The binder in this example covers a patch near the C-terminal end of its target, where a helix runs out into a loop and two strands and several other loops lie alongside. The target is a formylmethanofuran dehydrogenase subunit E domain-containing protein, and the sequence used here may be only one domain of it.

Target sequence: MEILDKDEWKKCVEFHGHVCPGLAIGYRACEALREKLGRGFSKDEELVCVTENDACGVDAVQVLTGCTFGKGNLIYRGTGKMAFSFFRRDTGESIRIVFSPKENIQDKQKKLEFILTAPLEDIFLFKKPSFSIPEKARIFKTVICEVCKEGAPEHKIRLMDGKRVCLDCFVEVNFPYTKLNNL

The binder is a 71-residue minibinder built from four helices.

Starting binder sequence: SNERAYKYILEALRSKDPDLIEELADIMLQYFGLNVYDYVDEVIYGDSSEEAIKKNAKAMIKKYEEWVKKQ

Computed backbone of the complex, before any changes:
Amino acid sequence: MEILDKDEWKKCVEFHGHVCPGLAIGYRACEALREKLGRGFSKDEELVCVTENDACGVDAVQVLTGCTFGKGNLIYRGTGKMAFSFFRRDTGESIRIVFSPKENIQDKQKKLEFILTAPLEDIFLFKKPSFSIPEKARIFKTVICEVCKEGAPEHKIRLMDGKRVCLDCFVEVNFPYTKLNNL
Amino acid sequence: SNERAYKYILEALRSKDPDLIEELADIMLQYFGLNVYDYVDEVIYGDSSEEAIKKNAKAMIKKYEEWVKKQ
């Protein structure tokens, strides 16, 4: 049985394009957010999510919480861990939700059902984030890289030998063994 | 040589600017698939002494050098 709100699960599946255990993890993380912090959606920037992964569960977070990459209140911190942290700017409250299932299920359908129906404490650890979030997003002007001629936002431009360069060109010089070294 | 990469890593950590240091970790992940967040987090949120900075910078460059050998 049973997801707690079939309409919200359906919205996640419609947005994502298919059903998978990773999407269910993100869906249940949003449920845990509501139980622990009492508010699960941000129309303005009062709720921020830091995702430690770029897996399927991120889509559920975006759909159900309004924390989206494009609004700047979904922040990628790519440790690879299946963990989502939520920060309320209005209260200063935060929680780190870590996927840590008590059962290791190999069958994909049974794994999905377990994730969707298990008590939240059977699939998550709840921790305090060890990191903070930046102030609200700033508007950045576009600067043209003097080497590759591509535009980048001003905070992603570096000075190199008196030239303004994008991060790609900066990395090519400073980390000489890249996929770009052979150009 | 790897000397430029090590110098850049040291300069970023020594800046103690969380935005620059986090960008360094993002660069190492995006371009090389290297997870160095534990090392940068120590500097940003923990021990930011020169000794800790050098220790973390050496660990980060070691990961890059090991990655280079596999290419």
């Amino acid at each position: 049985m049973e997801i707690l709100d079939k309409d919200e699960w359906k919205k996640c599946v419609e947005f994502h394009g298919h059903v998978c255990p990773g999407l269910a993890i993100g869906y249940r993380a949003c449920e845990a957010l509501r139980e622990k912090l009492g508010r699960g959606f941000s129309k303005d920037e009062e709720l921020v999510c830091v995702t430690e992964n770029d897996a399927c569960g991120v889509d559920a977070v975006q759909v159900l919480t309004g924390c989206t990459f494009g609004k700047g209140n979904l922040i990628y911190r790519g440790t690879g861990k299946m963990a989502f942290s939520f920060f309320r700017r209005d209260t200063g409250e935060s929680i780190r939700i870590v996927f840590s299932p008590k059962e290791n299920i190999q069958d994909k359908q049974k794994k999905l059902e377990f994730i969707l129906t298990a008590p939240l404490e059977d699939i998550f650890l709840f921790k305090k984030p060890s990191f903070s979030i930046p102030e609200k997003a700033r508007i950045f002007k576009t600067v043209i890289c003097e080497v590759c001629k591509e535009g980048a936002p001003e905070h992603k431009i570096r000075l190199m030998d008196g030239k303004r360069v994008c991060l790609d060109c900066f990395v090519e010089v400073n980390f000489p063994y890249t996929k770009l070294n052979n150009l | 040589s790897n000397e430029r990469a090590y110098k850049y890593i040291l300069e970023a950590l020594r800046s103690k600017d969380p935005d620059l240091i986090e960008e360094l970790a993002d660069i190492m992940l995006q371009y090389f698939g290297l997870n160095v967040y534990d090392y940068v987090d120590e500097v940003i949120y923990g021990d930011s002494s020169e000794e800790a900075i050098k220790k973390n910078a050496k660990a980060m460059i070691k990961k890059y050098e090991e990655w280079v050998k596999k290419q």

On the target, the helix contributes L167, D168, F170, V171, V173 and N174, and the loop after it F175, P176 and Y177. Strand residues Y76, R77 and R158 sit nearby, as do the loop residues G78, T79, S130, F131, S132 and R138. The patch is therefore mixed: greasy and aromatic in places, positively charged in others. Every structure described here, and every gain, loss or tie in binding, is a computational estimate and not a measurement. Each mutant is compared with the template, the best design at that point, and replaces it only if it is predicted to bind better.

The first edit is L24→Q, in the binder's helix 2. The starting design has no reliable modelled pose, so what L24 touches cannot be said. The L24→Q mutant is predicted to be a weaker binder, and the template stays as it is. The mutant's pose is no more reliable. Glutamine puts a polar group where leucine was greasy, which may be the cost, whether at the target or within the binder's own core.

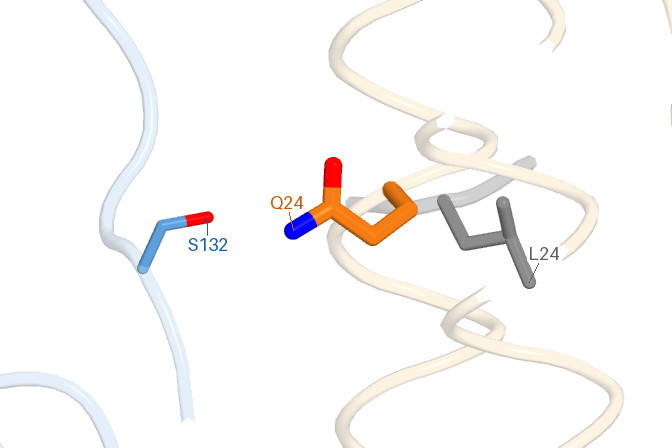
L24→Q in the binder, with the old side chain in gray, the new one in orange and target residue S132 in blue. These views use one predicted model apiece and draw its polar contacts as dashes; a bond that most other predictions lack is treated as absent in the text.

Next comes Y31→F, also in helix 2. The contacts of Y31 are likewise unresolved at this stage. The mutant is predicted to behave as a compromised binder, so it is set aside. No dependable contacts emerge for F31 either, but the two side chains differ only by a hydroxyl group, so the loss suggests that this hydroxyl is useful.

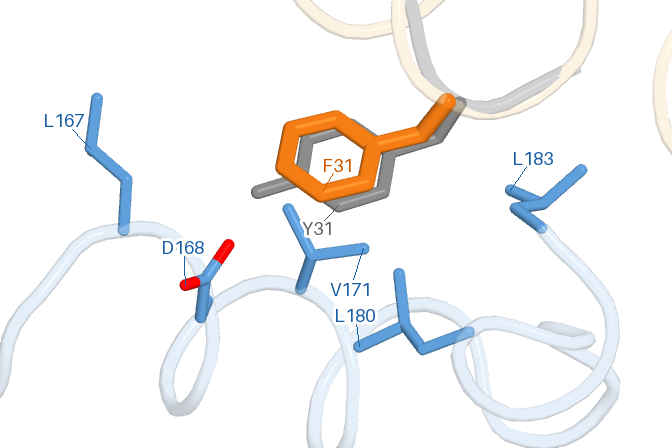
Y31→F in the binder, near target residues L167, D168, V171, L180 and L183.

The third mutant carries two edits, Y8→T in helix 1 and Y37→E at the start of helix 3. Neither tyrosine has contacts that can be trusted in the template. Together, Y8→T + Y37→E are expected to make binding no different, and the template is kept. The pose remains uncertain, so the contacts explain nothing here. Both edits may be harmless, or one may offset the other.

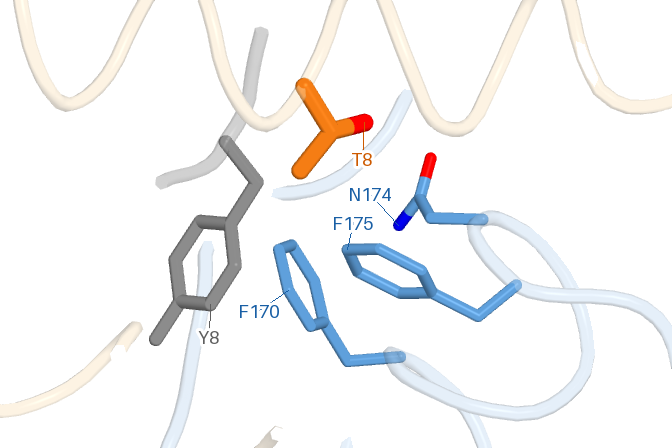
Y8→T in the binder, near target residues F170, N174 and F175.

E23→G replaces an acidic residue in helix 2 with the smallest residue of all. Again, the template offers no dependable contacts for E23. Modelled in complex with the target, the E23→G mutant is seemingly a far stronger binder, and it becomes the new template. The pose is now clear enough to read, yet G23 only grazes the target's R158. That slight contact does not explain so large a gain, especially as glycine usually loosens a helix.

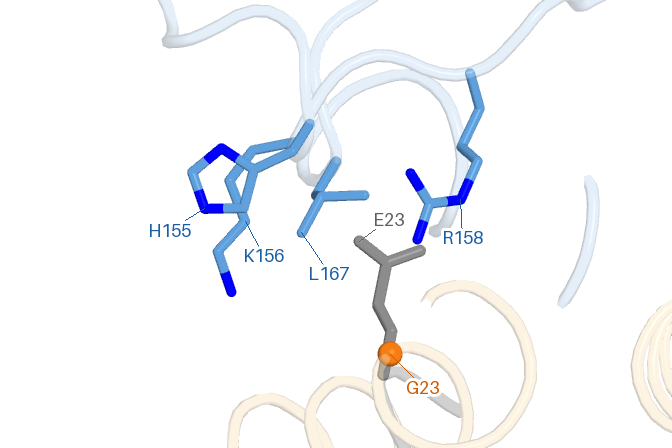
E23→G in the binder, near target residues H155, K156, R158 and L167.

N35→S lies in the loop between helices 2 and 3. In the template, the N35 side chain hydrogen-bonds to the backbone of the target's T79 and rests against that residue. The N35→S mutant is predicted to behave as an improved binder, and it becomes the template. S35 hydrogen-bonds to the backbone of G78 instead. Elsewhere, the binder's M28 now reaches F175, and its Y64 hydrogen-bonds to the backbone of P176. Serine is smaller but still polar, so it can plausibly keep a hydrogen bond here while the rest of the interface settles more closely.

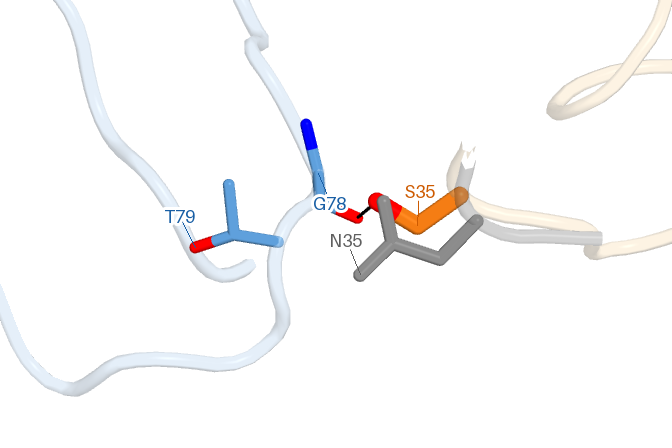
N35→S in the binder, near target residues G78 and T79.

D38→A removes a negative charge from helix 3. D38 has no lasting contact with the target. The edit is predicted to make binding no different, and the template is unchanged. A38 has no lasting contact either, which fits a position that plays little part in the interface.

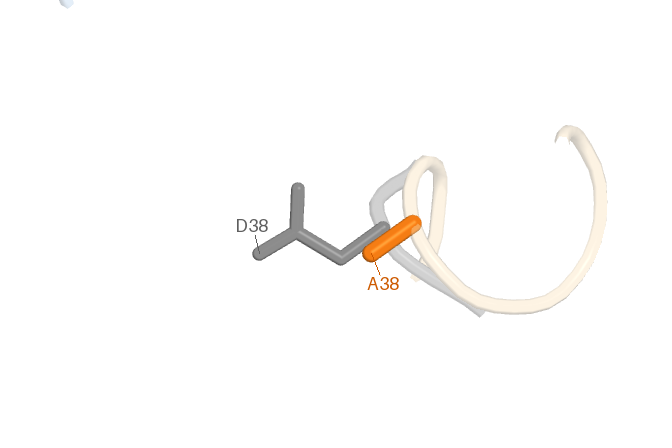
D38→A in the binder, at a position with no target residue close enough to be drawn.

A5→E is an edit near the start of helix 1. The backbone of A5 hydrogen-bonds to the backbone of the target's N174, and its small side chain lies against F175. Modelled with the target, the A5→E mutant is seemingly a weaker binder, and it is not carried forward. E5 still touches F175, but the backbone hydrogen bond is gone. The binder's I9 and M28 lose F175 and its L29 loses Y76, while D26 gains a salt bridge with K156 and I27 gains a contact with V171. A longer, charged side chain probably fits poorly in this close, greasy spot.

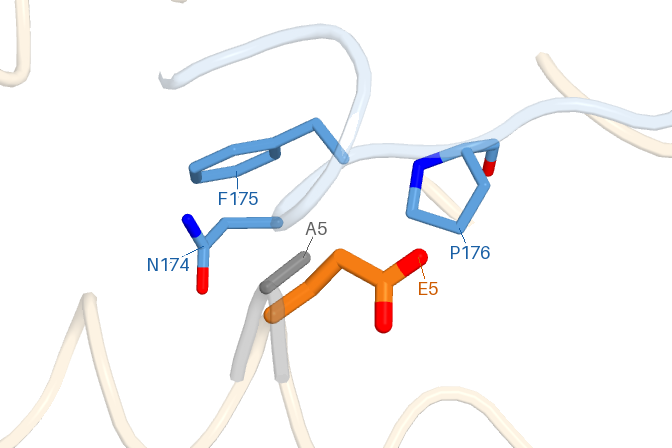
A5→E in the binder, near target residues N174, F175 and P176.

The next mutant combines R4→E in helix 1 with D26→W in helix 2. In the template, R4 forms a salt bridge with the target's D161 and both hydrogen-bonds to and lies against N174, whereas D26 merely brushes K156. The double mutant is predicted to behave as a badly compromised binder, and the template stands. E4 keeps only faint contact with V173 and N174, while W26 lies against L167 and the binder's I27 gains V171. Placing a negative charge near D161 is a likely part of the problem, but the two edits were made together, so their shares cannot be separated.

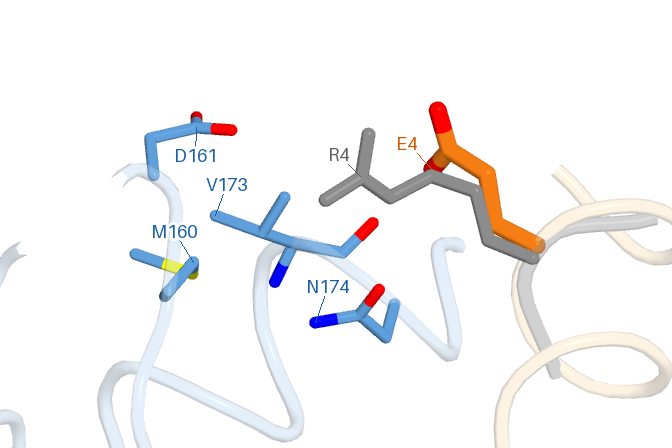
R4→E in the binder, near target residues M160, D161, V173 and N174.

Y8→M returns to helix 1, now with a readable pose. Y8 hydrogen-bonds to the target's R158 and stacks its bulk against F170 and F175. The edit is predicted to make binding weaker, so Y8 stays. M8 touches F170 and N174, but it has no hydrogen bond to R158 and no contact with F175. The binder's M28 also loses F175, and its Y64 loses its hydrogen bonds to the backbone of F175 and P176, though I27 gains F170. Methionine is greasy but lacks the hydroxyl and the aromatic ring, and that may be why it is a poor substitute.

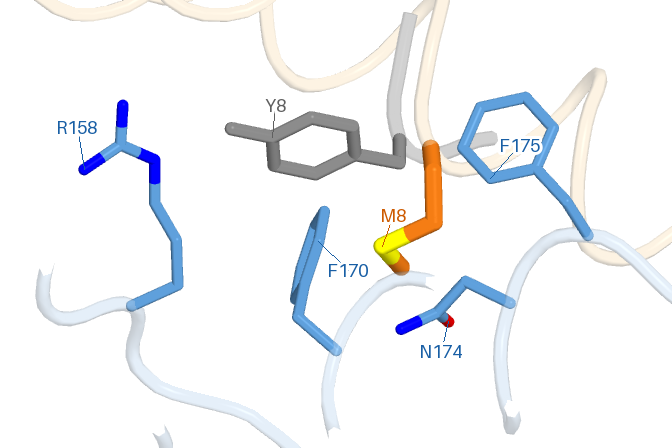
Y8→M in the binder, near target residues R158, F170, N174 and F175.

Two edits come together in E22→Q, in helix 2, and Y64→W, in helix 4. E22 has no lasting contact with the target. Y64 lies against F175, and its side chain hydrogen-bonds to the backbone of F175 and P176. Modelled in complex with the target, the E22→Q + Y64→W mutant is seemingly a stronger binder, and it becomes the template. W64 gives up those hydrogen bonds but covers both F175 and P176, Q22 lightly touches R77, and the binder's F32 gains Y177. Tryptophan's larger aromatic surface may help, although the pair does not show which edit matters.

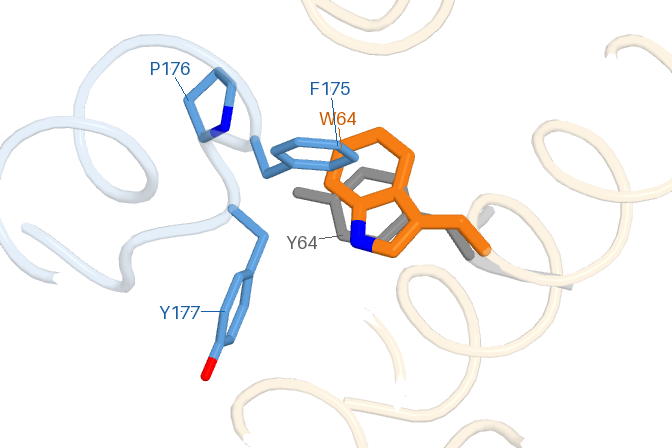
Y64→W in the binder, near target residues F175, P176 and Y177.

Y45→S shortens a side chain in helix 3. Y45 lies against the target's F131 and hydrogen-bonds to both the side chain and the backbone of S132. The Y45→S mutant is predicted to behave as a compromised binder, and the template is kept. S45 makes no lasting contact with the target. Serine has a hydroxyl too, but it is probably too short to take the place of the tyrosine.

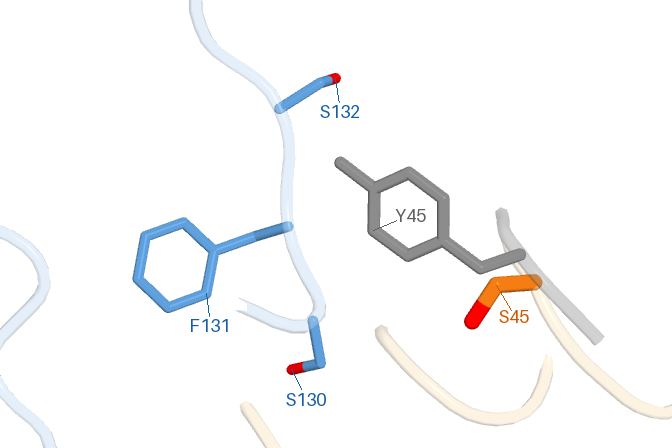
Y45→S in the binder, near target residues S130, F131 and S132.

D41→P sits one helical turn before Y45. D41 forms a salt bridge with the target's R77. The edit is predicted to make binding much weaker, and it is rejected. P41 makes no lasting contact, and Y45 also loses F131 and its hydrogen bond to the backbone of S132. Proline carries no charge and tends to disrupt a helix, which would fit damage both at the site and beyond it.

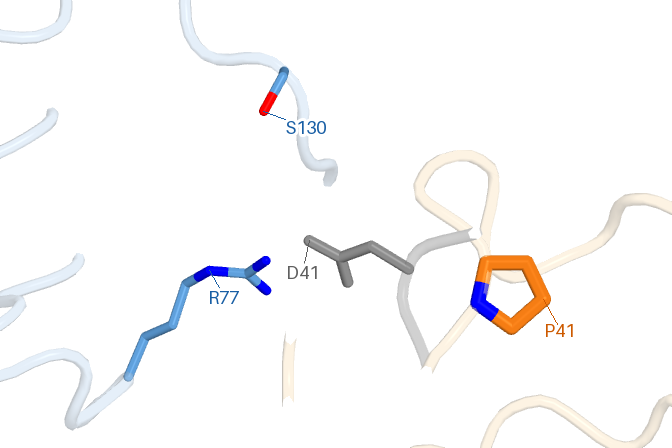
D41→P in the binder, near target residues R77 and S130.

A5→L tests the start of helix 1 again, this time with a greasy side chain. A5 still has its backbone hydrogen bond to N174 and its contact with F175. Modelled with the target, the A5→L mutant is seemingly a weaker binder, and A5 is retained. L5 touches F175, yet the backbone hydrogen bond disappears and the binder's I9 loses F175, even as L20 gains R158 and I27 gains F175. Since charged and greasy replacements both fall short, size is the likelier difficulty.

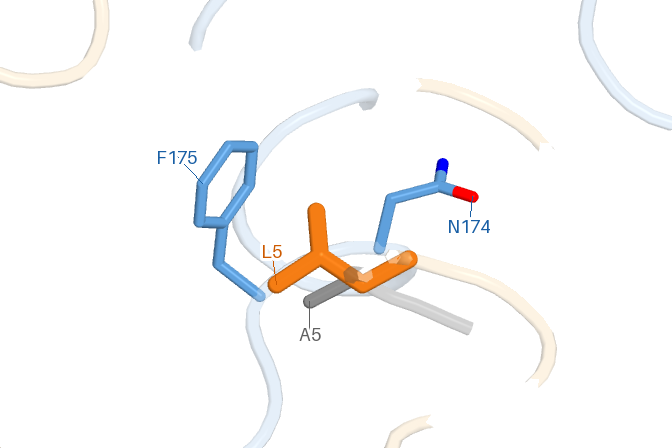
A5→L in the binder, near target residues N174 and F175.

V68→A trims a side chain in helix 4. V68 lies against the target's Y177. The mutant is predicted to behave as a binder equivalent to the template, which therefore stays. A68 only grazes Y177, so the small greasy area lost seems to matter little.

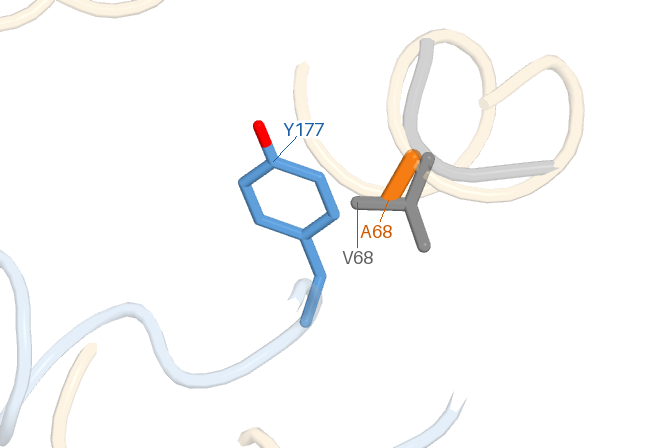
V68→A in the binder, near target residue Y177.

The last mutant joins W64→Y to V68→A. In the template, W64 covers F175 and P176, and V68 touches Y177. Together the edits are predicted to make binding no different, and the template is unchanged. Y64 keeps F175 and hydrogen-bonds to the backbone of Y177, and A68 still touches Y177. Elsewhere, Y8 loses its hydrogen bond to R158, I9 loses F175 and F32 loses Y177. Tyrosine's new hydrogen bond may offset some of these losses.

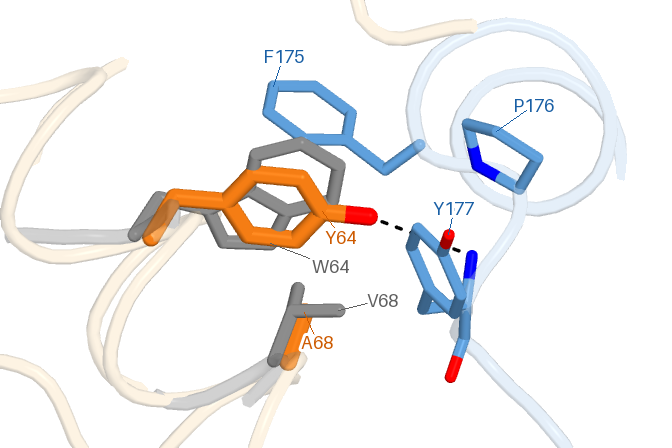
W64→Y + V68→A in the binder, near target residues F175, P176 and Y177.

The best design is thus the starting binder with E22→Q, E23→G, N35→S and Y64→W, and it is predicted to bind far better than the start.

Final binder sequence: SNERAYKYILEALRSKDPDLIQGLADIMLQYFGLSVYDYVDEVIYGDSSEEAIKKNAKAMIKKWEEWVKKQ

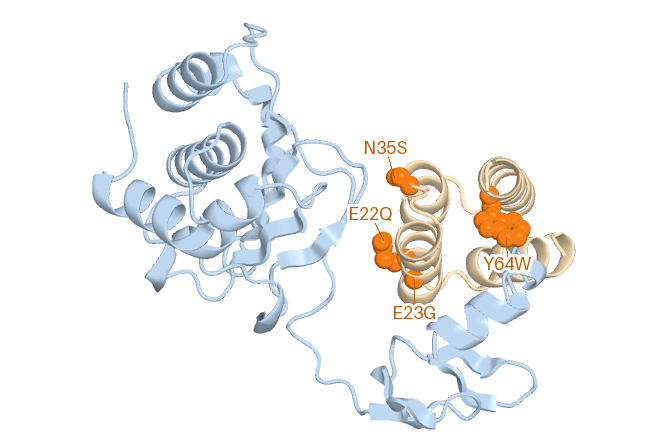
The whole final complex, with the target in pale blue, the binder in pale orange and the side chains that differ from the start as orange spheres.

What does this target seem to want from a binder? Around F175, the predictions favor a small residue at position 5, where alanine lets the backbone reach N174 and both larger replacements do worse. Position 8 appears to suit tyrosine, which can meet F170, F175 and R158 at once. Methionine is predicted to be worse there, though threonine, tested only alongside another edit and without a clear pose, shows no penalty. Position 64 calls for a broad aromatic side chain, with tryptophan and tyrosine hard to tell apart. On helix 2, Y31 is worth keeping: in the final model it hydrogen-bonds to D168 and lies against L167 and V171, and losing its hydroxyl is predicted to hurt.

Toward R77 and S132, the predictions favor an acidic residue at position 41 and a tyrosine at position 45, which can reach both F131 and S132. Position 35 does well with a small polar side chain near G78 and T79. Glycine at position 23 brings the largest predicted gain, but its contacts do not say why, so it is a result to keep and not a rule to extend. Positions 38 and 68 look tolerant of alanine. The things to avoid are bulk at position 5, proline within helix 3, a polar replacement for L24 and, more tentatively, a negative charge at position 4 near D161.